# Designing a minibinder against a Flaviaesturariibacter DUF3106 protein

This site mixes exposed hydrophobic side chains with many charged ones, so a binder has to cover greasy patches while accommodating the charges between them. The target is a largely helical DUF3106 domain-containing protein from Flaviaesturariibacter, possibly a single domain of it. All structures and binding outcomes here are predictions, with no experimental measurements behind them.

Target sequence: MTPDQMRTRLAELQEEWKKYEYLVKARFPTDAEWKAFQQANREQLERARQLKEELIRLRWSLLSEDEKQKARDINRMMRDDSEGPKP

Starting binder, 90 residues: SSPEDERLKKNIEFLLKQLKRMLADPAATKAERKHFEWMREKLRKARKSKDPERRRRIFLQVKEFVFRLAEAYPFSPDHQDLARFFKKVS

The predicted pose of the binder on its target:
Amino acid sequence: MTPDQMRTRLAELQEEWKKYEYLVKARFPTDAEWKAFQQANREQLERARQLKEELIRLRWSLLSEDEKQKARDINRMMRDDSEGPKP
Amino acid sequence: SSPEDERLKKNIEFLLKQLKRMLADPAATKAERKHFEWMREKLRKARKSKDPERRRRIFLQVKEFVFRLAEAYPFSPDHQDLARFFKKVS
Repeated sequence: MTPDQMRTRLAELQEEWKKYEYLVKARFPTDAEWKAFQQANREQLERARQLKEELIRLRWSLLSEDEKQKARDINRMMRDDSEGPKP
Repeated sequence: SSPEDERLKKNIEFLLKQLKRMLADPAATKAERKHFEWMREKLRKARKSKDPERRRRIFLQVKEFVFRLAEAYPFSPDHQDLARFFKKVS
């Protein structure tokens, strides 16, 4: 897949993502409401997960090296078992 | 126990509740689950600690992590919500 094909596919996925955005942004005050919402919309939420995974993967392929380094820093922080900066 | 440490404990309990919901979310990606699990383990250590300074240091570590997540993963609404929380309580 060429970079131009990736950008076209990314735009297509971003348009589909708009259909699910309200679902993934929904918030509820109680656990019972949250669980009921997820059960009622499970298939759509799983589709949203798949879209998000593909969006992240395609965006990664198009990121600059500086932008990629931000994600690598995340992984480095997760491997670090220190308890924060020393005083 | 100081008022600052009591508020910190309340913020940690709130975050652990939110992380439980996020880990159960069918829309959570594999990468996002790893992020939430790391935060949960750190916050469990902070909750368990009897040292308020250690609790604060761990909380600040999670805060920095969340701000970097929000920059690196713009399509992850949960990371944006977490960053918004840390801005509010800071």

Each candidate makes one or more swaps in the current lead, which is initially the starting binder.

## Across the helical face

The first candidate is K17V+A28Y+L69V+D81T. Binder Lys17 has no steady partner, Ala28 grazes target Arg49, Leu69 rests on target Ile74, and Asp81 pairs with target Arg27. Once these swaps are introduced, the predicted interaction weakens sharply. The Arg27 salt bridge disappears and binder Pro26 leaves target Gln38 and Arg42. Either loss could matter, but no single swap can be blamed.

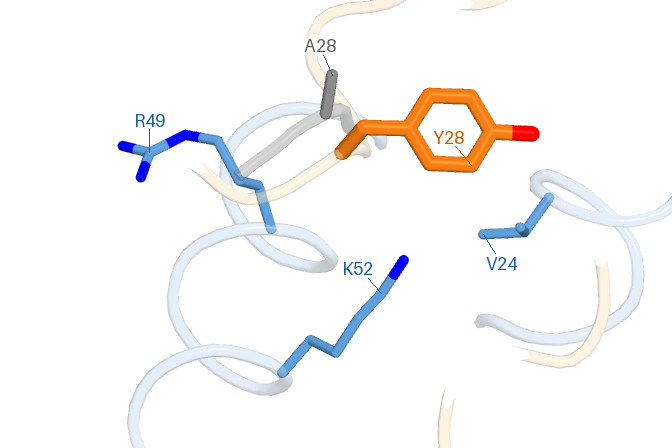
A28Y beside target Val24, Arg49 and Lys52, with the old side chain gray, the new one orange and target residues blue. Only one of the repeated predictions is pictured each time, with dashes for its possible hydrogen bonds; a bond that most other predictions lack is treated as absent in the text.

F75E replaces a binder loop phenylalanine lying against target Gln14, Leu55 and Arg59. Relative to the current lead, it seems to favor complex formation in the model, and it is carried forward. Binder Glu75 touches target Ile56 and forms a salt bridge with Arg59, which also gains a hydrogen bond to the backbone of binder Ala72. An acid probably complements this arginine better than a ring does.

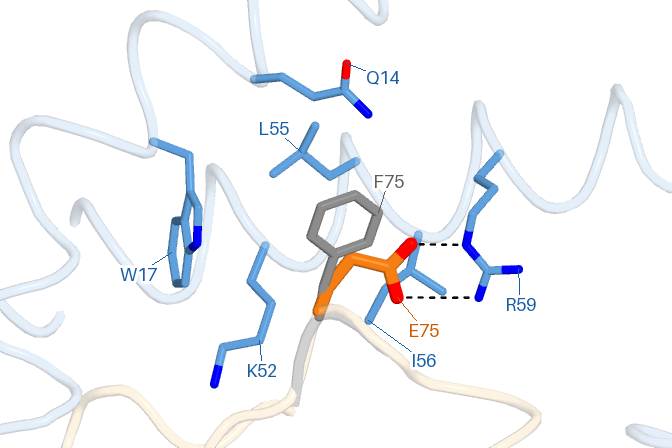
F75E with target Gln14, Leu55, Ile56 and Arg59.

P77D changes a proline in the binder's fourth helix that nestles against target Trp17, Val24 and Lys25. Per the model, it probably lowers affinity greatly. The complex cannot be placed reliably, but a carboxylate plausibly makes a poor substitute for a rigid ring on this mostly nonpolar patch.

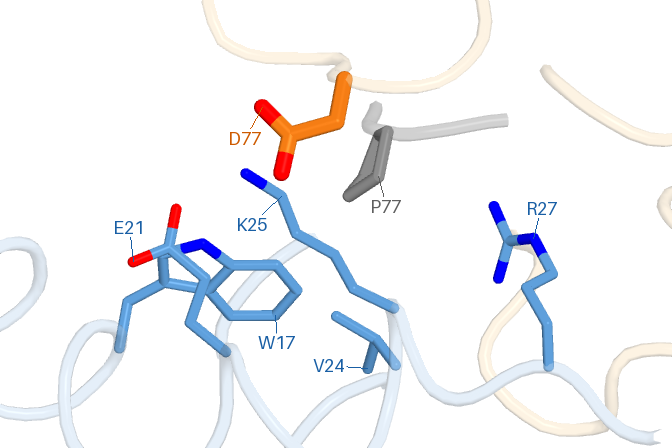
P77D with target Trp17, Val24 and Lys25.

I58V trims a residue in the binder's third helix that touches target Glu83. Predicted affinity following the swap turns out higher, and I58V joins F75E in the current lead. Binder Val58 has no steady target contact, and binder Arg21 now sits near the like-charged target Arg27. These contacts do not explain the gain.

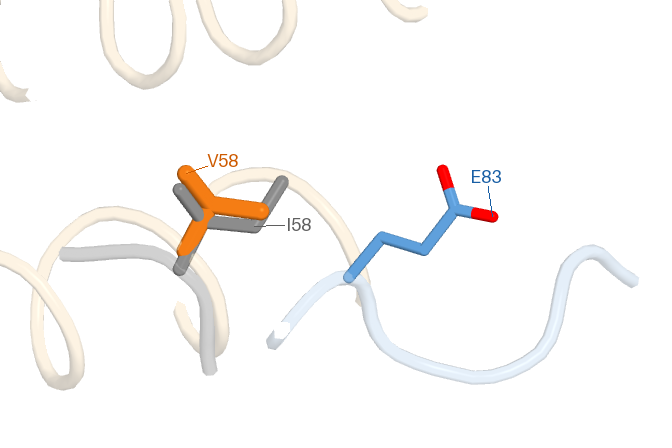
I58V with target Glu83.

A72V alters binder Ala72, whose backbone hydrogen-bonds to target Arg59. Once it is introduced, the modelled interaction persists essentially unaltered, so the swap is not kept. Valine retains the bond and reaches target Trp60, Lys70 and Ile74, showing that extra contact need not bring a benefit.

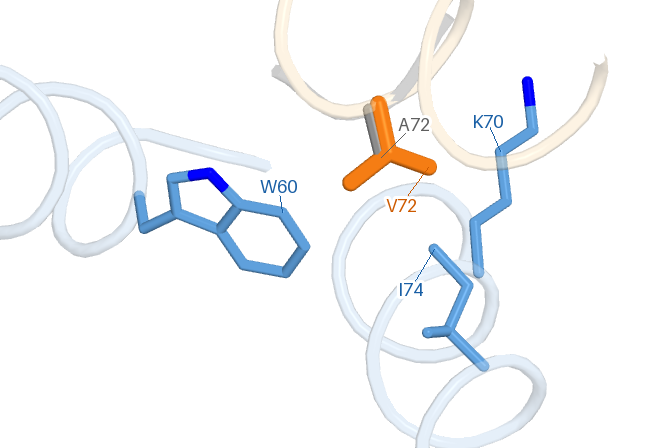
A72V with target Trp60, Lys70 and Ile74.

## The binder's loops and their flanking helices

E32D+K42G+R68M+E75D changes binder residues that form salt bridges with target Lys52, Asp81, Asp73 and Arg59, respectively. Relative to the current lead, the set is predicted to strongly disfavor complex formation. No dependable arrangement emerges. Shorter acids, lost positive charges and a helix-loosening glycine could all contribute.

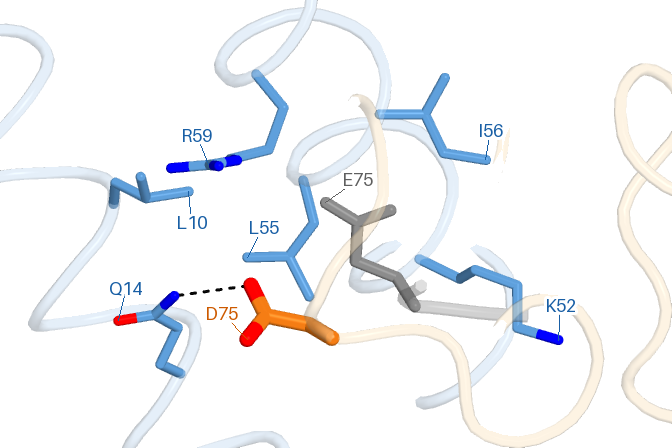
E75D with target Leu55, Ile56 and Arg59.

A28L enlarges a binder loop residue that only brushes target Arg49. Per the model, it probably lowers affinity steeply in this background. The binder's placement becomes uncertain, and alanine's faint contact offers no explanation.

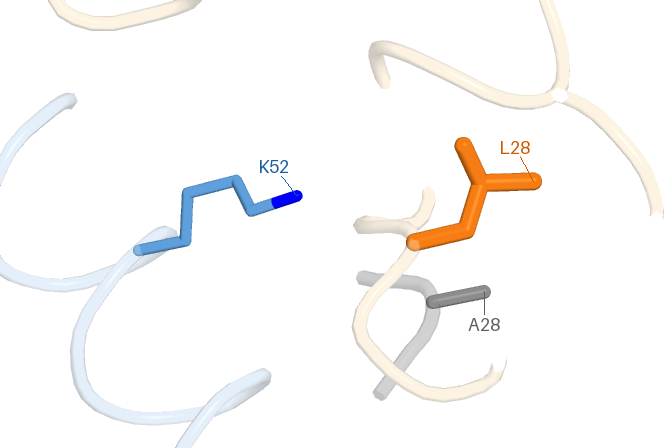
A28L with target Lys52.

P77I replaces binder Pro77, which in the current lead sits on target Val24 and Lys25. Computed affinity following the swap turns out far lower. Isoleucine touches the same residues, but binder Glu75 loses its packing against target Arg59. Hydrophobicity alone seems insufficient, and proline may also shape the preceding loop.

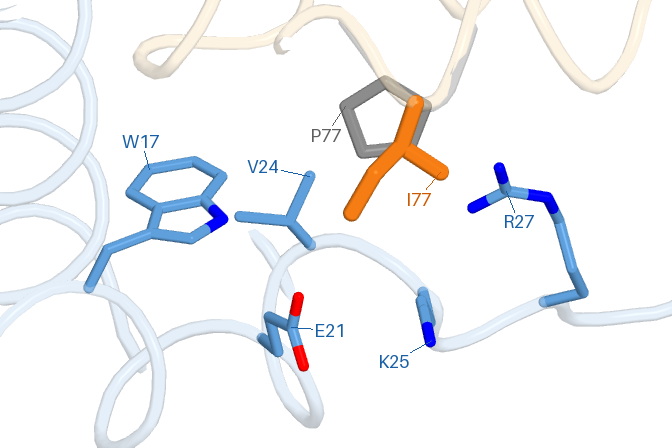
P77I with target Trp17, Val24 and Lys25.

In R21L+A27Y+R54K+A72R, the original Arg21 touches target Trp34, Ala27 meets target Leu45 and Lys52, Arg54 pairs with target Glu83, and Ala72 bonds to target Arg59. Once the swaps are introduced, the predicted interaction weakens severely. With no trustworthy complex to inspect, the cause remains unresolved.

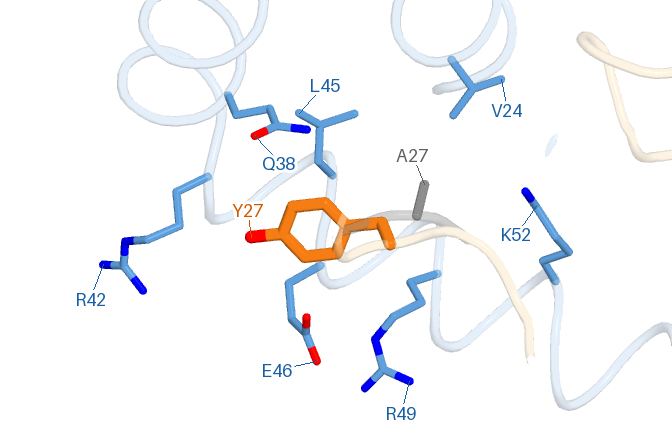
A27Y with target Leu45, Arg49 and Lys52.

K20R+R21W+D51E+L69K combines two binder positions lacking steady partners with Arg21, on target Trp34, and Leu69, on target Ile74. Relative to the current lead, it seems to heavily disfavor the modelled complex. The binder finds no convincing orientation. Placing a charge against the target's isoleucine is one possible cost, though it is not tested alone.

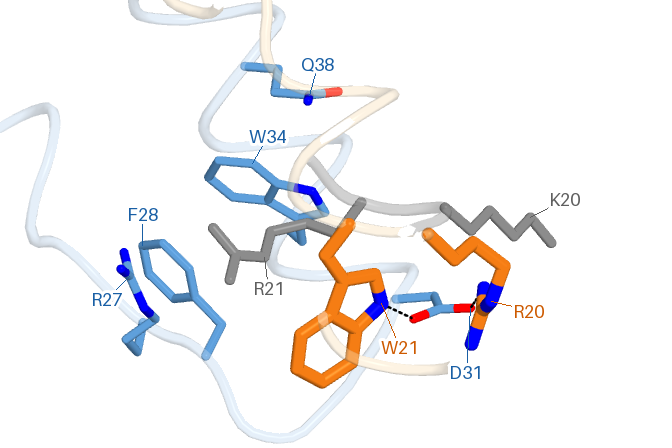
R21W and K20R with target Arg27, Asp31 and Trp34.

## Around target Arg59 and neighboring patches

Y73R replaces a binder loop tyrosine lying across target Ile56, Trp60 and Ile74. Per the model, it probably lowers affinity by a wide margin. Arginine finds no steady partner, and target Arg59 loses its bond to binder Ala72 and its packing with binder Glu75. The aromatic ring likely seats this loop on a hydrophobic surface that suits a cation poorly.

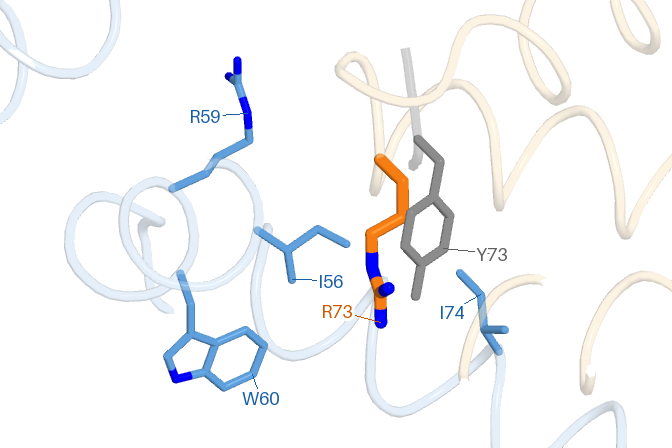
Y73R with target Ile56, Arg59, Trp60 and Ile74.

P74A changes the next binder residue, a proline leaning on target Arg59. Expected affinity following the swap turns out much lower. Alanine scarcely reaches the arginine, binder Ala72 loses its backbone bond, and binder Glu71 loses its salt bridge with target Lys70. Proline's rigidity may keep these neighbors aligned.

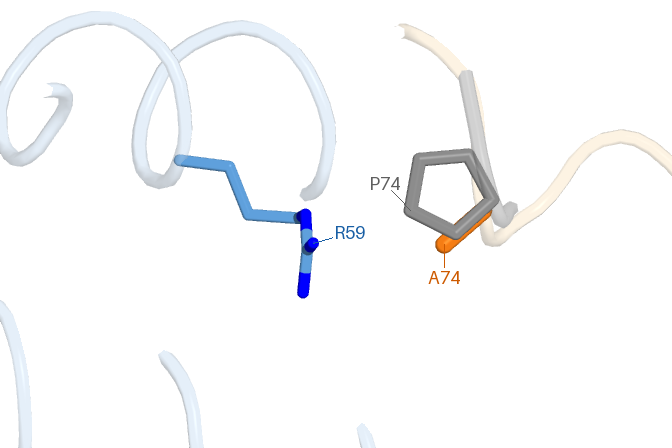
P74A with target Arg59.

R21Q+R57Y+F65V+E75D alters binder Arg21 on target Trp34, Arg57 near target Pro85, Phe65 on target Ile74, Met77 and Met78, and Glu75 on target Ile56 and Arg59. Once it is introduced, the computed interaction weakens greatly. Binder Val65 reaches only target Met78, and although binder Asp75 keeps the salt bridge, the Ala72 backbone bond goes. Shorter side chains may fit less well, but their effects cannot be separated.

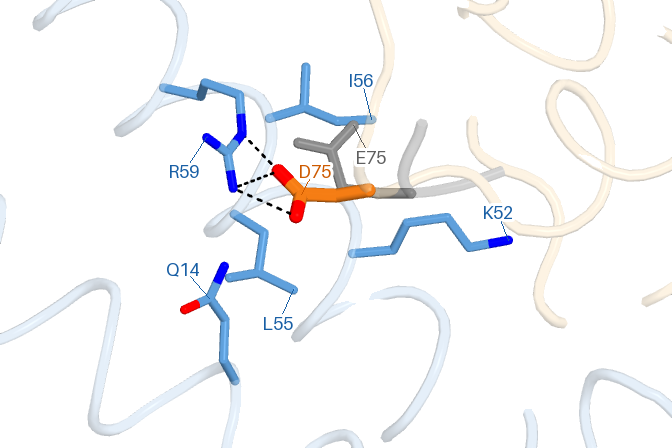
E75D with target Leu55, Ile56 and Arg59.

A27W+R57L+E75Q+D78Q changes binder Ala27 at target Leu45 and Lys52, Arg57 beside target Pro85, and the acids paired with target Arg59 and Arg27. Relative to the current lead, it is predicted to disfavor complex formation strongly. Both amides forfeit their salt bridges, while binder Trp27 meets target Val24, Arg49 and Lys52. Lost charge pairing is a plausible cause, as is the added bulk.

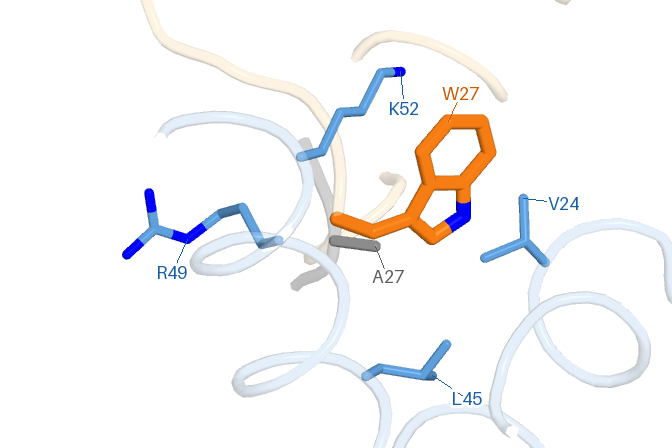
A27W with target Val24, Leu45, Arg49 and Lys52.

A72Q revisits the binder alanine whose backbone bonds to target Arg59. Per the model, it probably does not alter affinity appreciably, and alanine stays. Glutamine adds a backbone hydrogen bond with target Trp60 and touches target Lys70 and Ile74. As with valine, the Arg59 bond survives, perhaps because it needs no particular side chain.

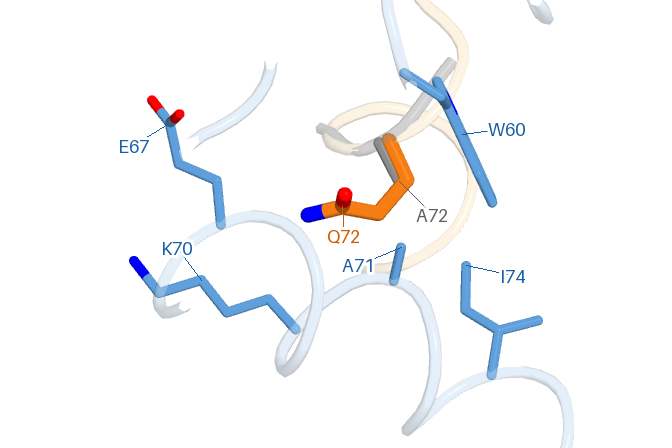
A72Q with target Trp60, Lys70 and Ile74.

## Around target Ile74 and Lys52

L69N puts an amide where binder Leu69 meets target Ile74. Predicted affinity following the swap turns out far lower. Asparagine still touches the isoleucine, and binder Arg21 even gains polar contacts elsewhere. The likely cost is stripping water from an amide against a side chain that cannot hydrogen-bond with it.

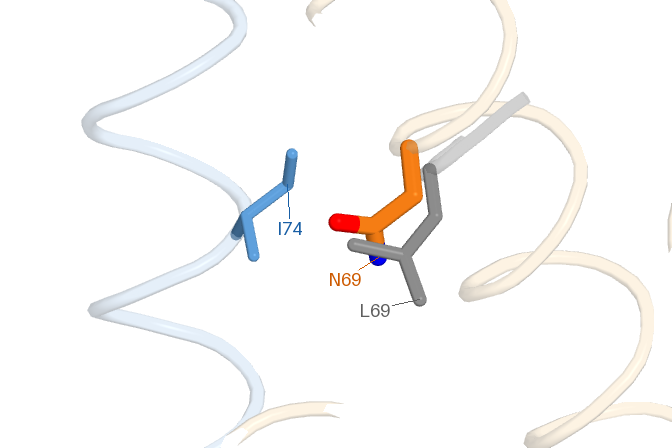
L69N with target Ile74.

E32D shortens an acid in the binder's second helix that both lies along target Lys52 and pairs with its charge. Once it is introduced, the modelled interaction weakens. Aspartate keeps the salt bridge but loses the packing, so glutamate's extra reach may allow a more comfortable pairing.

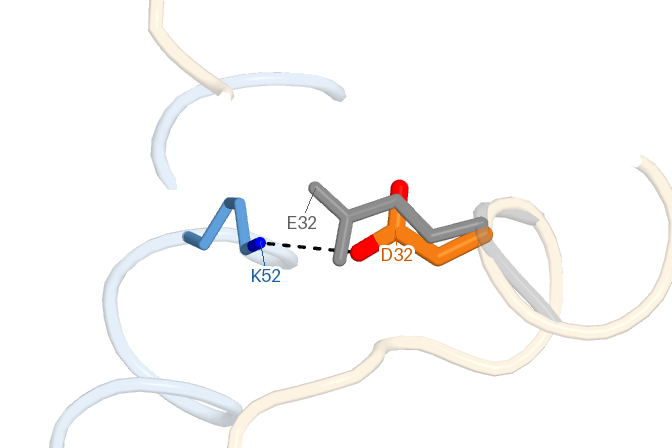
E32D with target Lys52.

D25S+A27S+A28L+F65I spans two patches. Binder Asp25 skims target Gln38 and Leu45, Ala27 meets target Leu45 and Lys52, Ala28 grazes target Arg49, and Phe65 covers target Ile74, Met77 and Met78. Relative to the current lead, the set seems to favor complex formation in the model, and all four swaps are kept.

Binder Ser27 preserves alanine's contacts, and Ile65 holds both target methionines. Binder Arg21 leaves target Arg27 to pair with target Asp31 and bond to the backbone of target Phe28 and Pro29. That may help, although the same shift does not rescue L69N. No swap earns individual credit. A28L, very costly alone, is accommodated here, perhaps because its loop neighbors have changed.

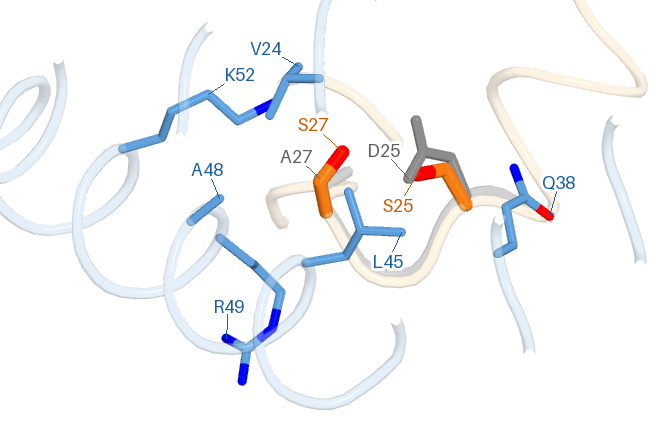
A27S and D25S with target Gln38, Leu45, Arg49 and Lys52.

L69V shortens the binder leucine resting on target Ile74. Per the model, it probably leaves affinity about the same, and it is not adopted. Valine keeps the contact, and binder Lys34 gains a hydrogen bond to target Asn75. Set beside L69N, this suggests that nonpolar character matters more here than exact size.

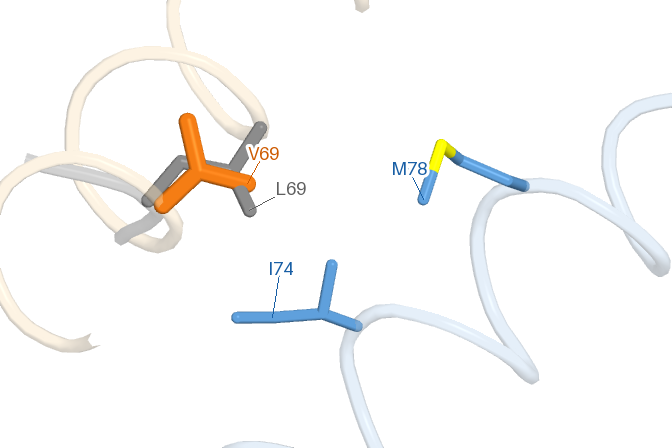
L69V with target Ile74 and Met78.

## The interface as a whole

The best design overall carries D25S+A27S+A28L+I58V+F65I+F75E and is predicted to bind far better than the starting binder, with a confidently modelled interface.

Final sequence: SSPEDERLKKNIEFLLKQLKRMLASPSLTKAERKHFEWMREKLRKARKSKDPERRRRVFLQVKEIVFRLAEAYPESPDHQDLARFFKKVS

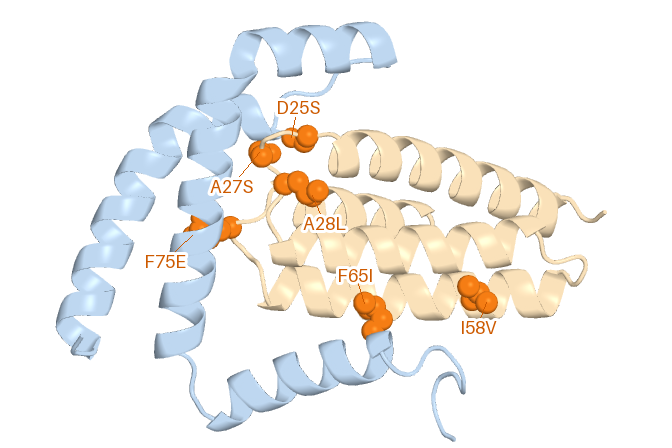
The final complex, with the target pale blue, the binder pale orange and side chains that differ from the start as orange spheres.

The predictions favor a firmly shaped binder segment around target Arg59: aromatic Tyr73 against target Ile56, Pro74 against the arginine, Glu75 pairing with it, and Pro77 on target Trp17, Val24 and Lys25. On the target's Ile74, Met77 and Met78 patch, they favor nonpolar side chains, with leucine or valine at binder position 69 and isoleucine accepted at 65. Binder position 32 prefers glutamate to aspartate opposite target Lys52, position 58 prefers valine to isoleucine for unclear reasons, and position 72 tolerates valine or glutamine without gain.

The best design also keeps binder Arg21 at target Asp31 and Trp34, a small residue at binder position 27, and binder Asp78 and Asp81 at target Arg27, although none of these is tested alone. The predictions argue against replacing binder Pro74 or Pro77, putting arginine at 73 or a polar side chain at 69, and introducing leucine at 28 by itself.